Researcher: The surface this nanobody covers spans a helix, strands and loops of an archaeal PIN domain-containing protein.

The target sequence is: MEEILYDTNILIDLLKQNTENIKGYTTALNIVEYPKILKIKQLNIIYPTPRDYKTAITISKNLYKKGKPVPAIDIITAAIAINRKLTLLTKNIHFKYIKEVEEKLQLKLIKHSFSIKPS

The starting nanobody is: QVQLVESGGGLVQAGGSLRLSCAASGYISPLFNMGWYRQAPGKERELVAGISSIDGSLYYADSVKGRFTISRDNAKNTVYLQMNSLKPEDTAVYYCAAINILTDKPDYWGQGTQVTVSS

Modeller: All structures and outcomes here are computed, not measured. Numbering runs sequentially along each chain, without an antibody scheme. Each round mutates the template, meaning the best binder so far.

Researcher: Binder Pro30, in CDR1, rests on target Leu14 and Ile22, and Leu102, in CDR3, on target Ile4 and Lys108. What do P30M and L102W do?

Modeller: Predicted binding is far weaker, and the nanobody cannot be placed reliably. Tryptophan may be too bulky against the strands, but either mutation could be responsible.

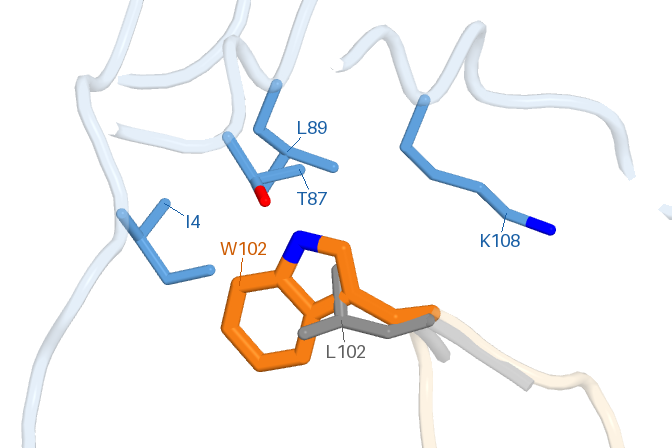
L102W overlaid on the earlier pose, with the old side chain gray, the new one orange, and target Ile4, Thr87, Leu89 and Lys108 blue. Each close-up shows one of several predicted models, with close polar atoms joined by dashes; the text goes by what most predictions agree on, which may be fewer bonds.

Researcher: What about L31F with S57L? Binder Leu31 lies against target Ile4 and Tyr6, while Ser57, in CDR2, grazes target His112.

Modeller: The pair ranks far worse, with no dependable binding arrangement. A rigid ring may not fit where leucine does, though the loss of serine's hydroxyl could also matter.

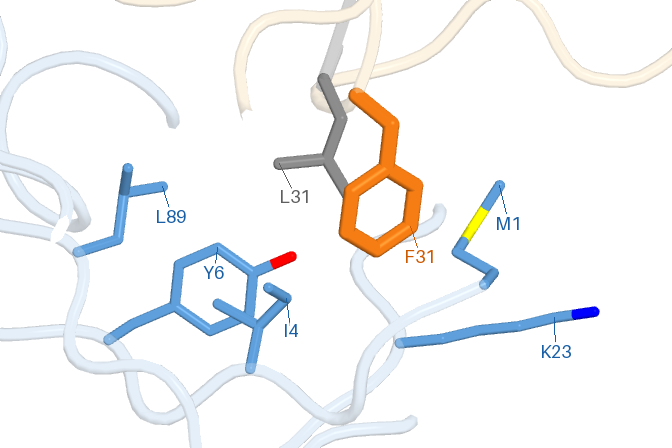
L31F near target Ile4, Tyr6 and Leu89.

Researcher: And G56N, where the CDR2 glycine just reaches target Gln17?

Modeller: It is predicted to be tolerated, without gain, so the template stays. Asn56 also only brushes Gln17, and binder Asp55 loses its backbone hydrogen bond to that residue, suggesting the bond contributes little.

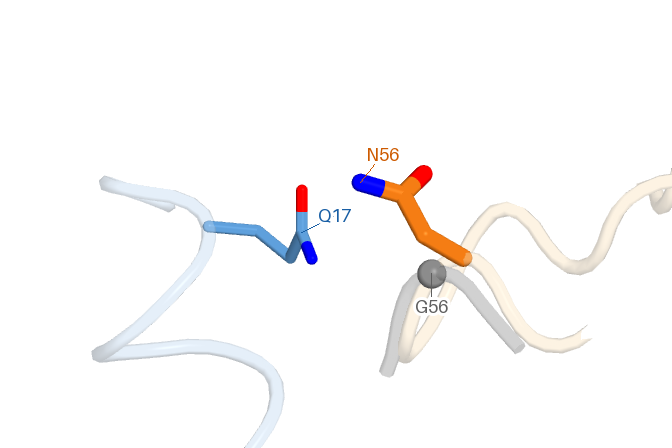
G56N beside target Gln17.

Researcher: In CDR1, Tyr27 skims target Asn21, and Pro30 meets target Leu14 and Ile22. How do Y27D and P30Y fare?

Modeller: They rank about level and are not kept. Asp27 has no stable contact, while Tyr30 hydrogen-bonds to target Tyr6 and lies against it, Leu14, Thr19 and Ile22. Binder Leu31 loses target Ile4 and Tyr6, so gains and losses may cancel.

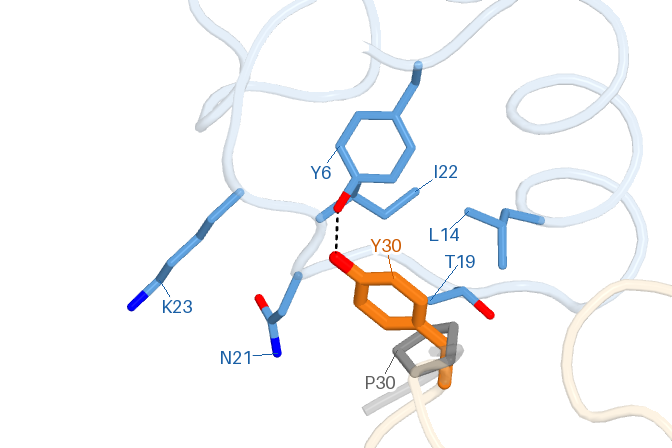
P30Y among target Tyr6, Leu14, Thr19 and Ile22.

Researcher: Suppose L31F, G50M and D104S come together. Binder Leu31 touches target Ile4 and Tyr6, Gly50 grazes target Phe114, and Asp104 forms a salt bridge with target Lys108.

Modeller: The calculation strongly disfavors this and yields no reliable complex. Phenylalanine is again a suspect, and serine cannot form the salt bridge, but no mutation is isolated.

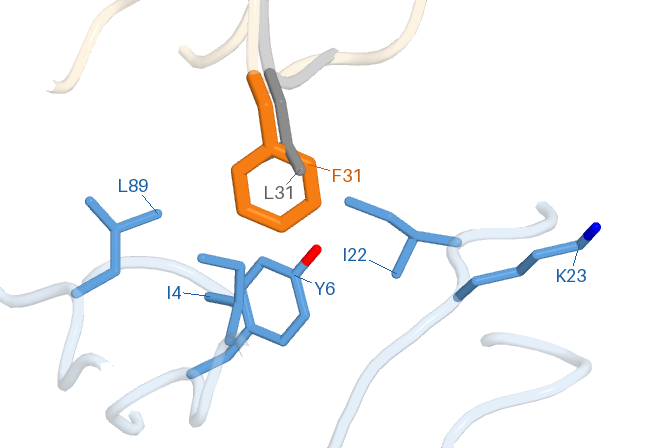
L31F overlaid on the earlier pose, near target Ile4, Tyr6 and Ile22.

Researcher: What does P30I do alone, replacing the proline against target Leu14 and Ile22?

Modeller: It is predicted to bind worse. Ile30 meets target Tyr6 and Leu14, while binder Leu31 loses Tyr6. Proline's ring may hold CDR1 in a shape that isoleucine supports less well.

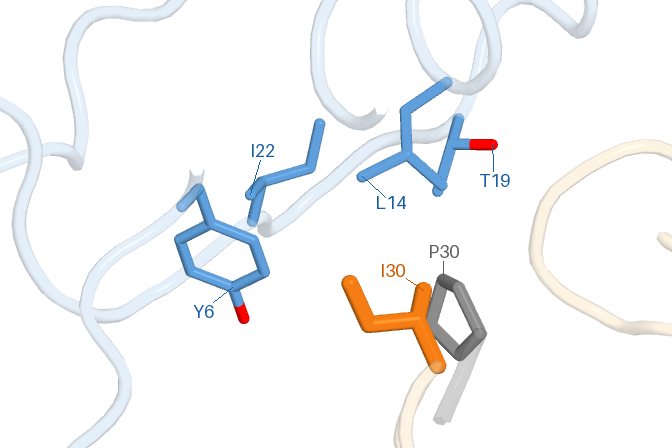
P30I near target Tyr6, Leu14 and Ile22.

Researcher: And L102M, at the leucine touching target Ile4 and Lys108?

Modeller: Predicted binding is stronger, and this becomes the template. Met102 keeps those partners and adds target Thr87 and Leu89, although binder Pro30 loses target Leu14. A flexible, unbranched hydrophobic chain probably settles across these strands more easily.

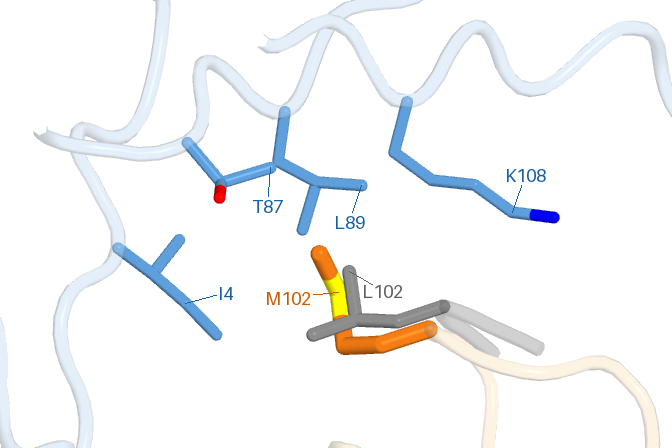
L102M with target Ile4, Thr87, Leu89 and Lys108.

Researcher: Lys105, in CDR3, has no lasting contact with the target. What comes of K105R?

Modeller: The ranking is essentially unchanged, so lysine stays. Arg105 merely brushes target Lys117, and a swap that preserves charge at the rim plausibly matters little.

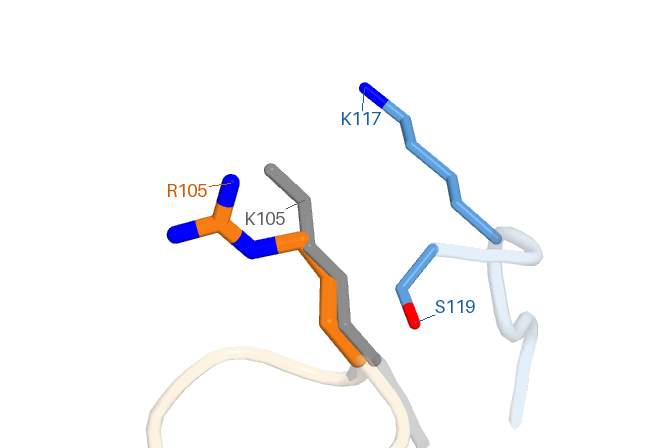
K105R near target Lys117 and Ser119.

Researcher: How about D104E, at the salt bridge to target Lys108?

Modeller: It is predicted to be neutral and is not adopted. Glu104 forms the same bridge, presumably because the flexible lysine accommodates either length of acid.

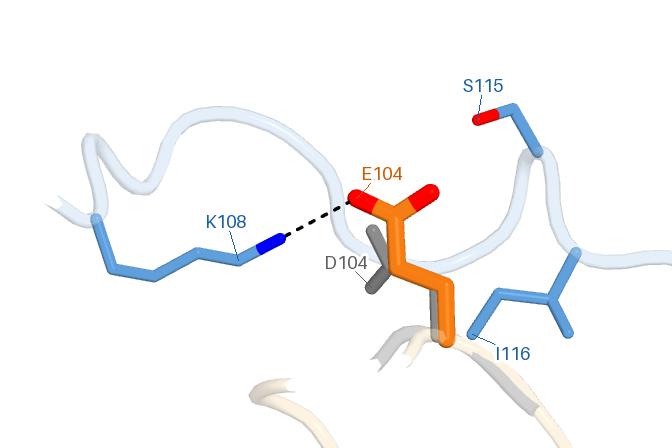
D104E with target Lys108, Ser115 and Ile116.

Researcher: In this template, Pro30 rests on target Ile22. What happens with P30V?

Modeller: It ranks worse. Val30 touches target Leu14 and Thr19 instead, and binder Leu31 loses target Ile22. As with isoleucine, a chain branching next to the backbone may unsettle the loop.

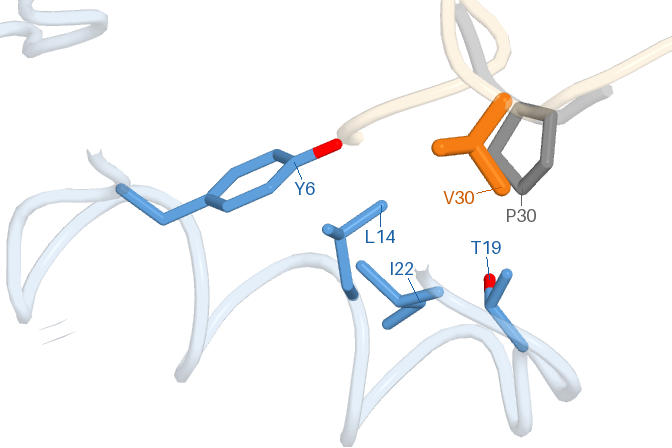
P30V near target Leu14, Thr19 and Ile22.

Researcher: Take Y27L, L31E and D104N. Binder Tyr27 skims target Asn21, Leu31 now touches target Glu2, Ile4 and Ile22, and Asp104 pairs with target Lys108.

Modeller: Together they are predicted to be damaging. Leu27 has no stable partner, Glu31 keeps Ile4 but sits near the negative Glu2, and Asn104 has only glancing contacts. Repulsion and the lost salt bridge may outweigh binder Pro30's added packing on target Tyr6 and Leu14.

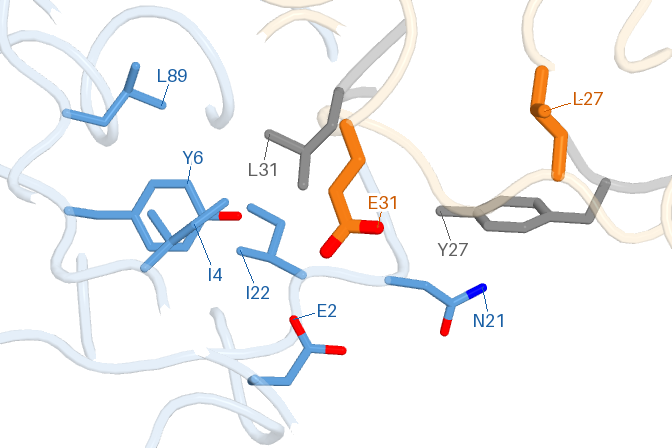
L31E and Y27L with target Glu2, Ile4, Asn21 and Ile22.

Researcher: What of Y27M, M34V and S52N? Binder Tyr27 lightly touches target Asn21, as binder Met34 and Ser52 do target Phe114.

Modeller: Predicted binding is weaker. Met27 and Val34 hold no contact, and Asn52 still only grazes Phe114. Binder Ile54 gains target Asp13, while binder Asp55 loses its salt bridge to target Lys91. These contacts do not clearly explain the drop.

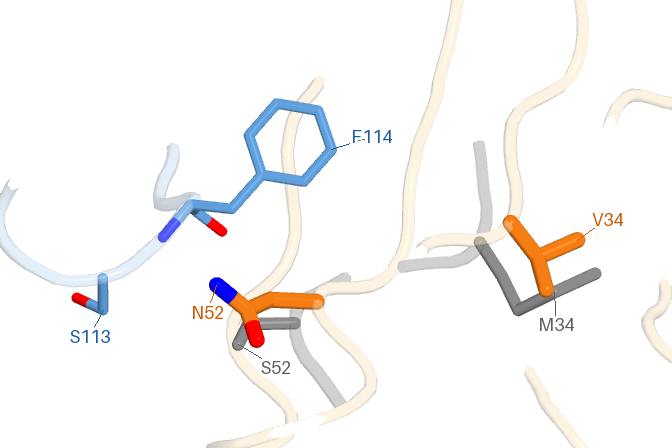
S52N and M34V near target Ser113 and Phe114.

Researcher: And N33D with M102L? Binder Asn33 lies against target Phe114, and Met102 spans target Ile4, Thr87, Leu89 and Lys108.

Modeller: This ranks far worse, leaving the nanobody's placement uncertain. Restoring leucine undoes an earlier gain, and a charge beside the nonpolar ring probably adds its own cost.

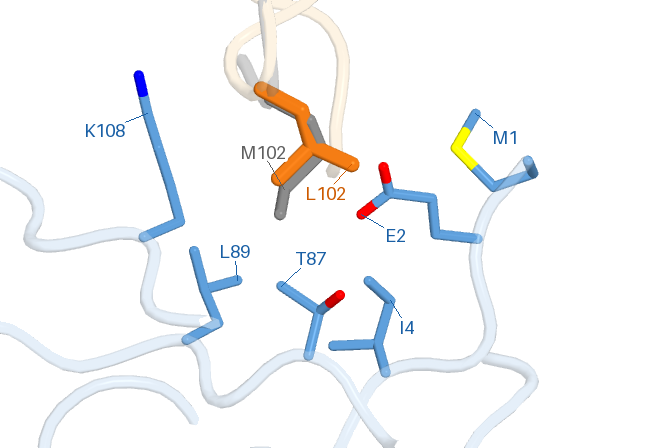
M102L near target Ile4, Thr87, Leu89 and Lys108.

Researcher: The next round combines S52Y, Y59N and P106A. Binder Ser52 grazes target Phe114, Tyr59 contacts target Phe114 and Ile116, and Pro106 has no regular partner.

Modeller: The calculation favors the set, and all three enter the template. Tyr52 lies against target His112, Asn59 retains Phe114, and Ala106 brushes target Ser119. Binder Ile54 again gains target Asp13 and binder Asp55 loses target Lys91, so that bridge seems dispensable. Ring packing on histidine may help, but the credit cannot be divided.

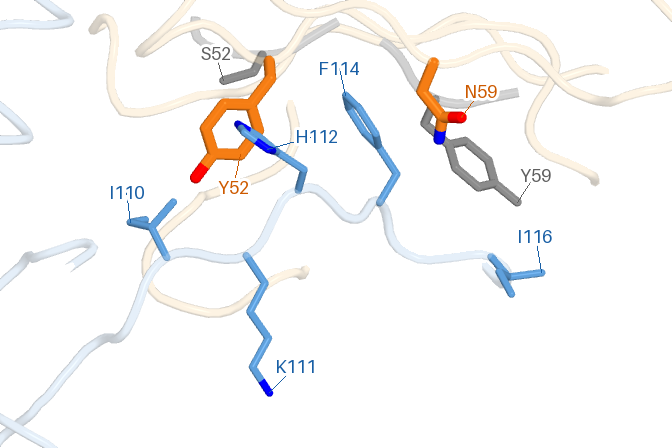
S52Y and Y59N with target His112, Phe114 and Ile116.

Researcher: Ile54, in CDR2, now sits on the target's helical Ile10, Asp13 and Leu14. What does I54R do?

Modeller: It is predicted to bind far worse, and no trustworthy pose emerges. Despite the nearby acid, this largely hydrophobic patch probably cannot house a long, charged side chain.

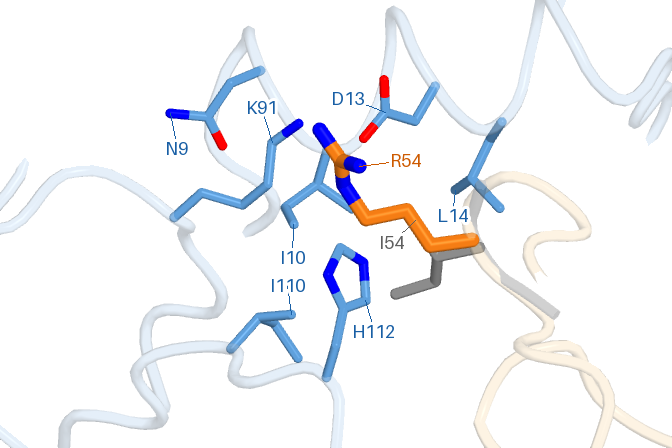
I54R overlaid on the earlier pose, near target Ile10, Asp13 and Leu14.

Researcher: Consider L31I, Y52A and I54V. Binder Leu31 touches target Ile22, Tyr52 touches target His112, and Ile54 covers that same helical patch.

Modeller: Predicted binding is about the same, and the template stands. Ile31 meets target Glu2 and Ile4, Ala52 only grazes target Phe114, and Val54 keeps target Ile10 and Asp13. Binder Met102 loses target Ile4 and Leu89, and binder Asp104 loses its bridge. Binder Tyr27 may compensate by settling against target Ile22 and Lys23 and hydrogen-bonding to the latter's backbone.

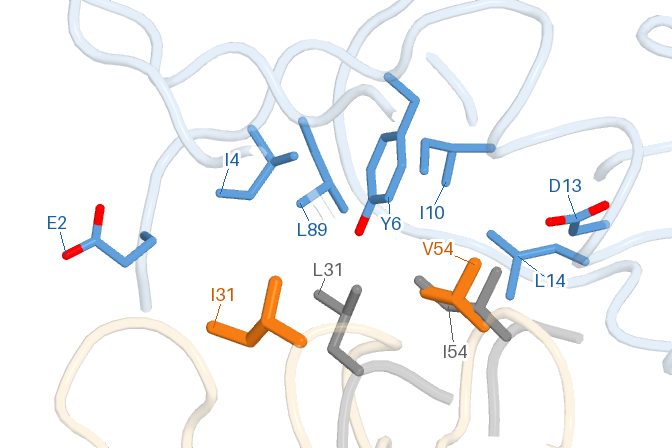
I54V and L31I with target Glu2, Ile4, Ile10 and Asp13.

Researcher: What about G50M with D104E? Binder Gly50 scarcely reaches target Phe114, and Asp104 bridges to target Lys108.

Modeller: The pair is predicted to be advantageous and joins the template. Met50 presses on Phe114, and Glu104 keeps the bridge. In the binder's framework, Ala61 gains Phe114 and Tyr37 hydrogen-bonds to the backbone of target Ile116. Since D104E alone is neutral on an earlier template, methionine filling space beside the ring is the likelier cause.

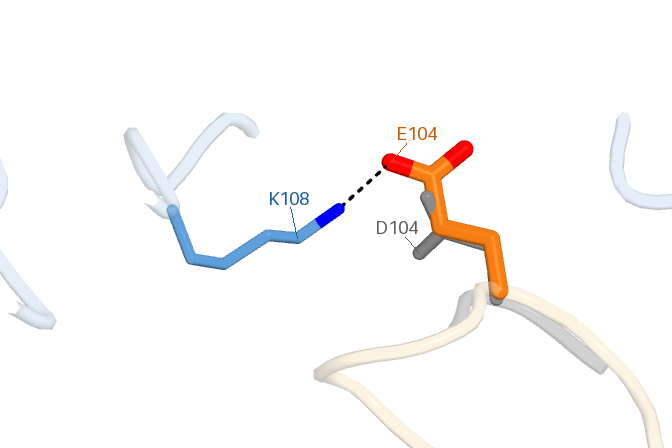
D104E beside target Lys108.

Researcher: Binder Pro30 now rests on target Leu14. How does P30I fare here?

Modeller: It is strongly disfavored by the calculation. Ile30 touches both target Leu14 and Ile22, so the contacts do not explain the loss. Loop shape may again be responsible.

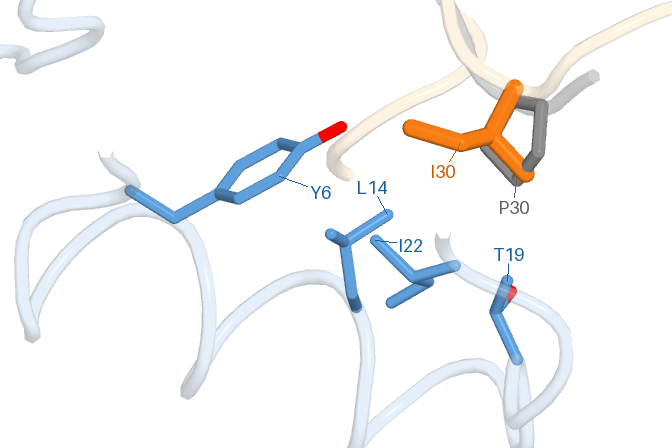
P30I with target Tyr6, Leu14, Thr19 and Ile22.

Researcher: And I101T with E104P? In CDR3, Ile101 has a backbone hydrogen bond with target Lys108, the salt bridge partner of Glu104.

Modeller: Predicted binding is much weaker, with no credible placement. Proline removes the charge and may distort CDR3, while threonine is less hydrophobic than isoleucine. Either could contribute.

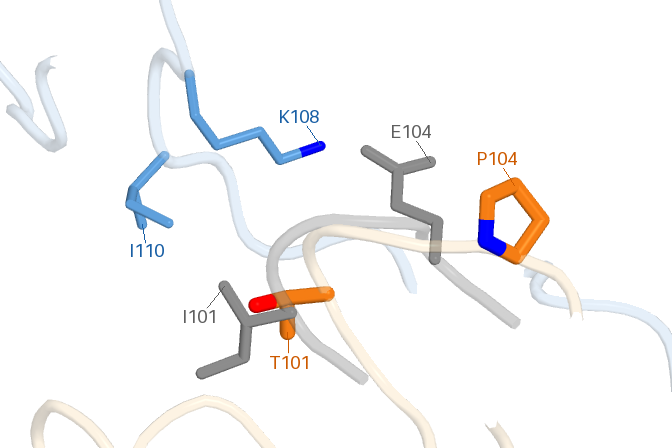
I101T and E104P overlaid on the earlier pose, near target Lys108 and Ile110.

Researcher: Which design ranks best overall?

Modeller: The one carrying G50M, S52Y, Y59N, L102M, D104E and P106A. It ranks far better than the start, with a confidently predicted interface.

Its sequence is: QVQLVESGGGLVQAGGSLRLSCAASGYISPLFNMGWYRQAPGKERELVAMIYSIDGSLNYADSVKGRFTISRDNAKNTVYLQMNSLKPEDTAVYYCAAINIMTEKADYWGQGTQVTVSS

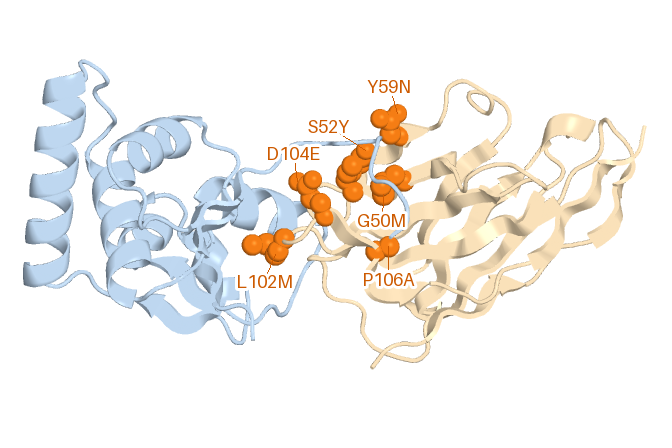
The final complex, with the target pale blue, the binder pale orange and side chains that differ from the start as orange spheres.

Researcher: What does this target want from a binder?

Modeller: The predictions favor hydrophobic cover supported by polar contacts. On the target's strands, that means flexible Met102 across Ile4, Thr87, Leu89 and Lys108, with binder Ile101's backbone bond and an acid at 104 also engaging Lys108. Near the target's helix and Ile4, they favor proline at binder position 30 and aliphatic chains at 31 and 54. Target Phe114 is surrounded by binder Leu47, Met50, Asn59 and Ala61, with binder Tyr52 on target His112 and framework Tyr37, Arg45 and Trp109 on target Pro118.

The predictions argue against isoleucine or valine at binder position 30 and arginine at 54. Less certainly, because they appear only in combinations, phenylalanine or glutamate at 31, aspartate at 33, tryptophan at 102 and uncharged residues at 104 are also disfavored.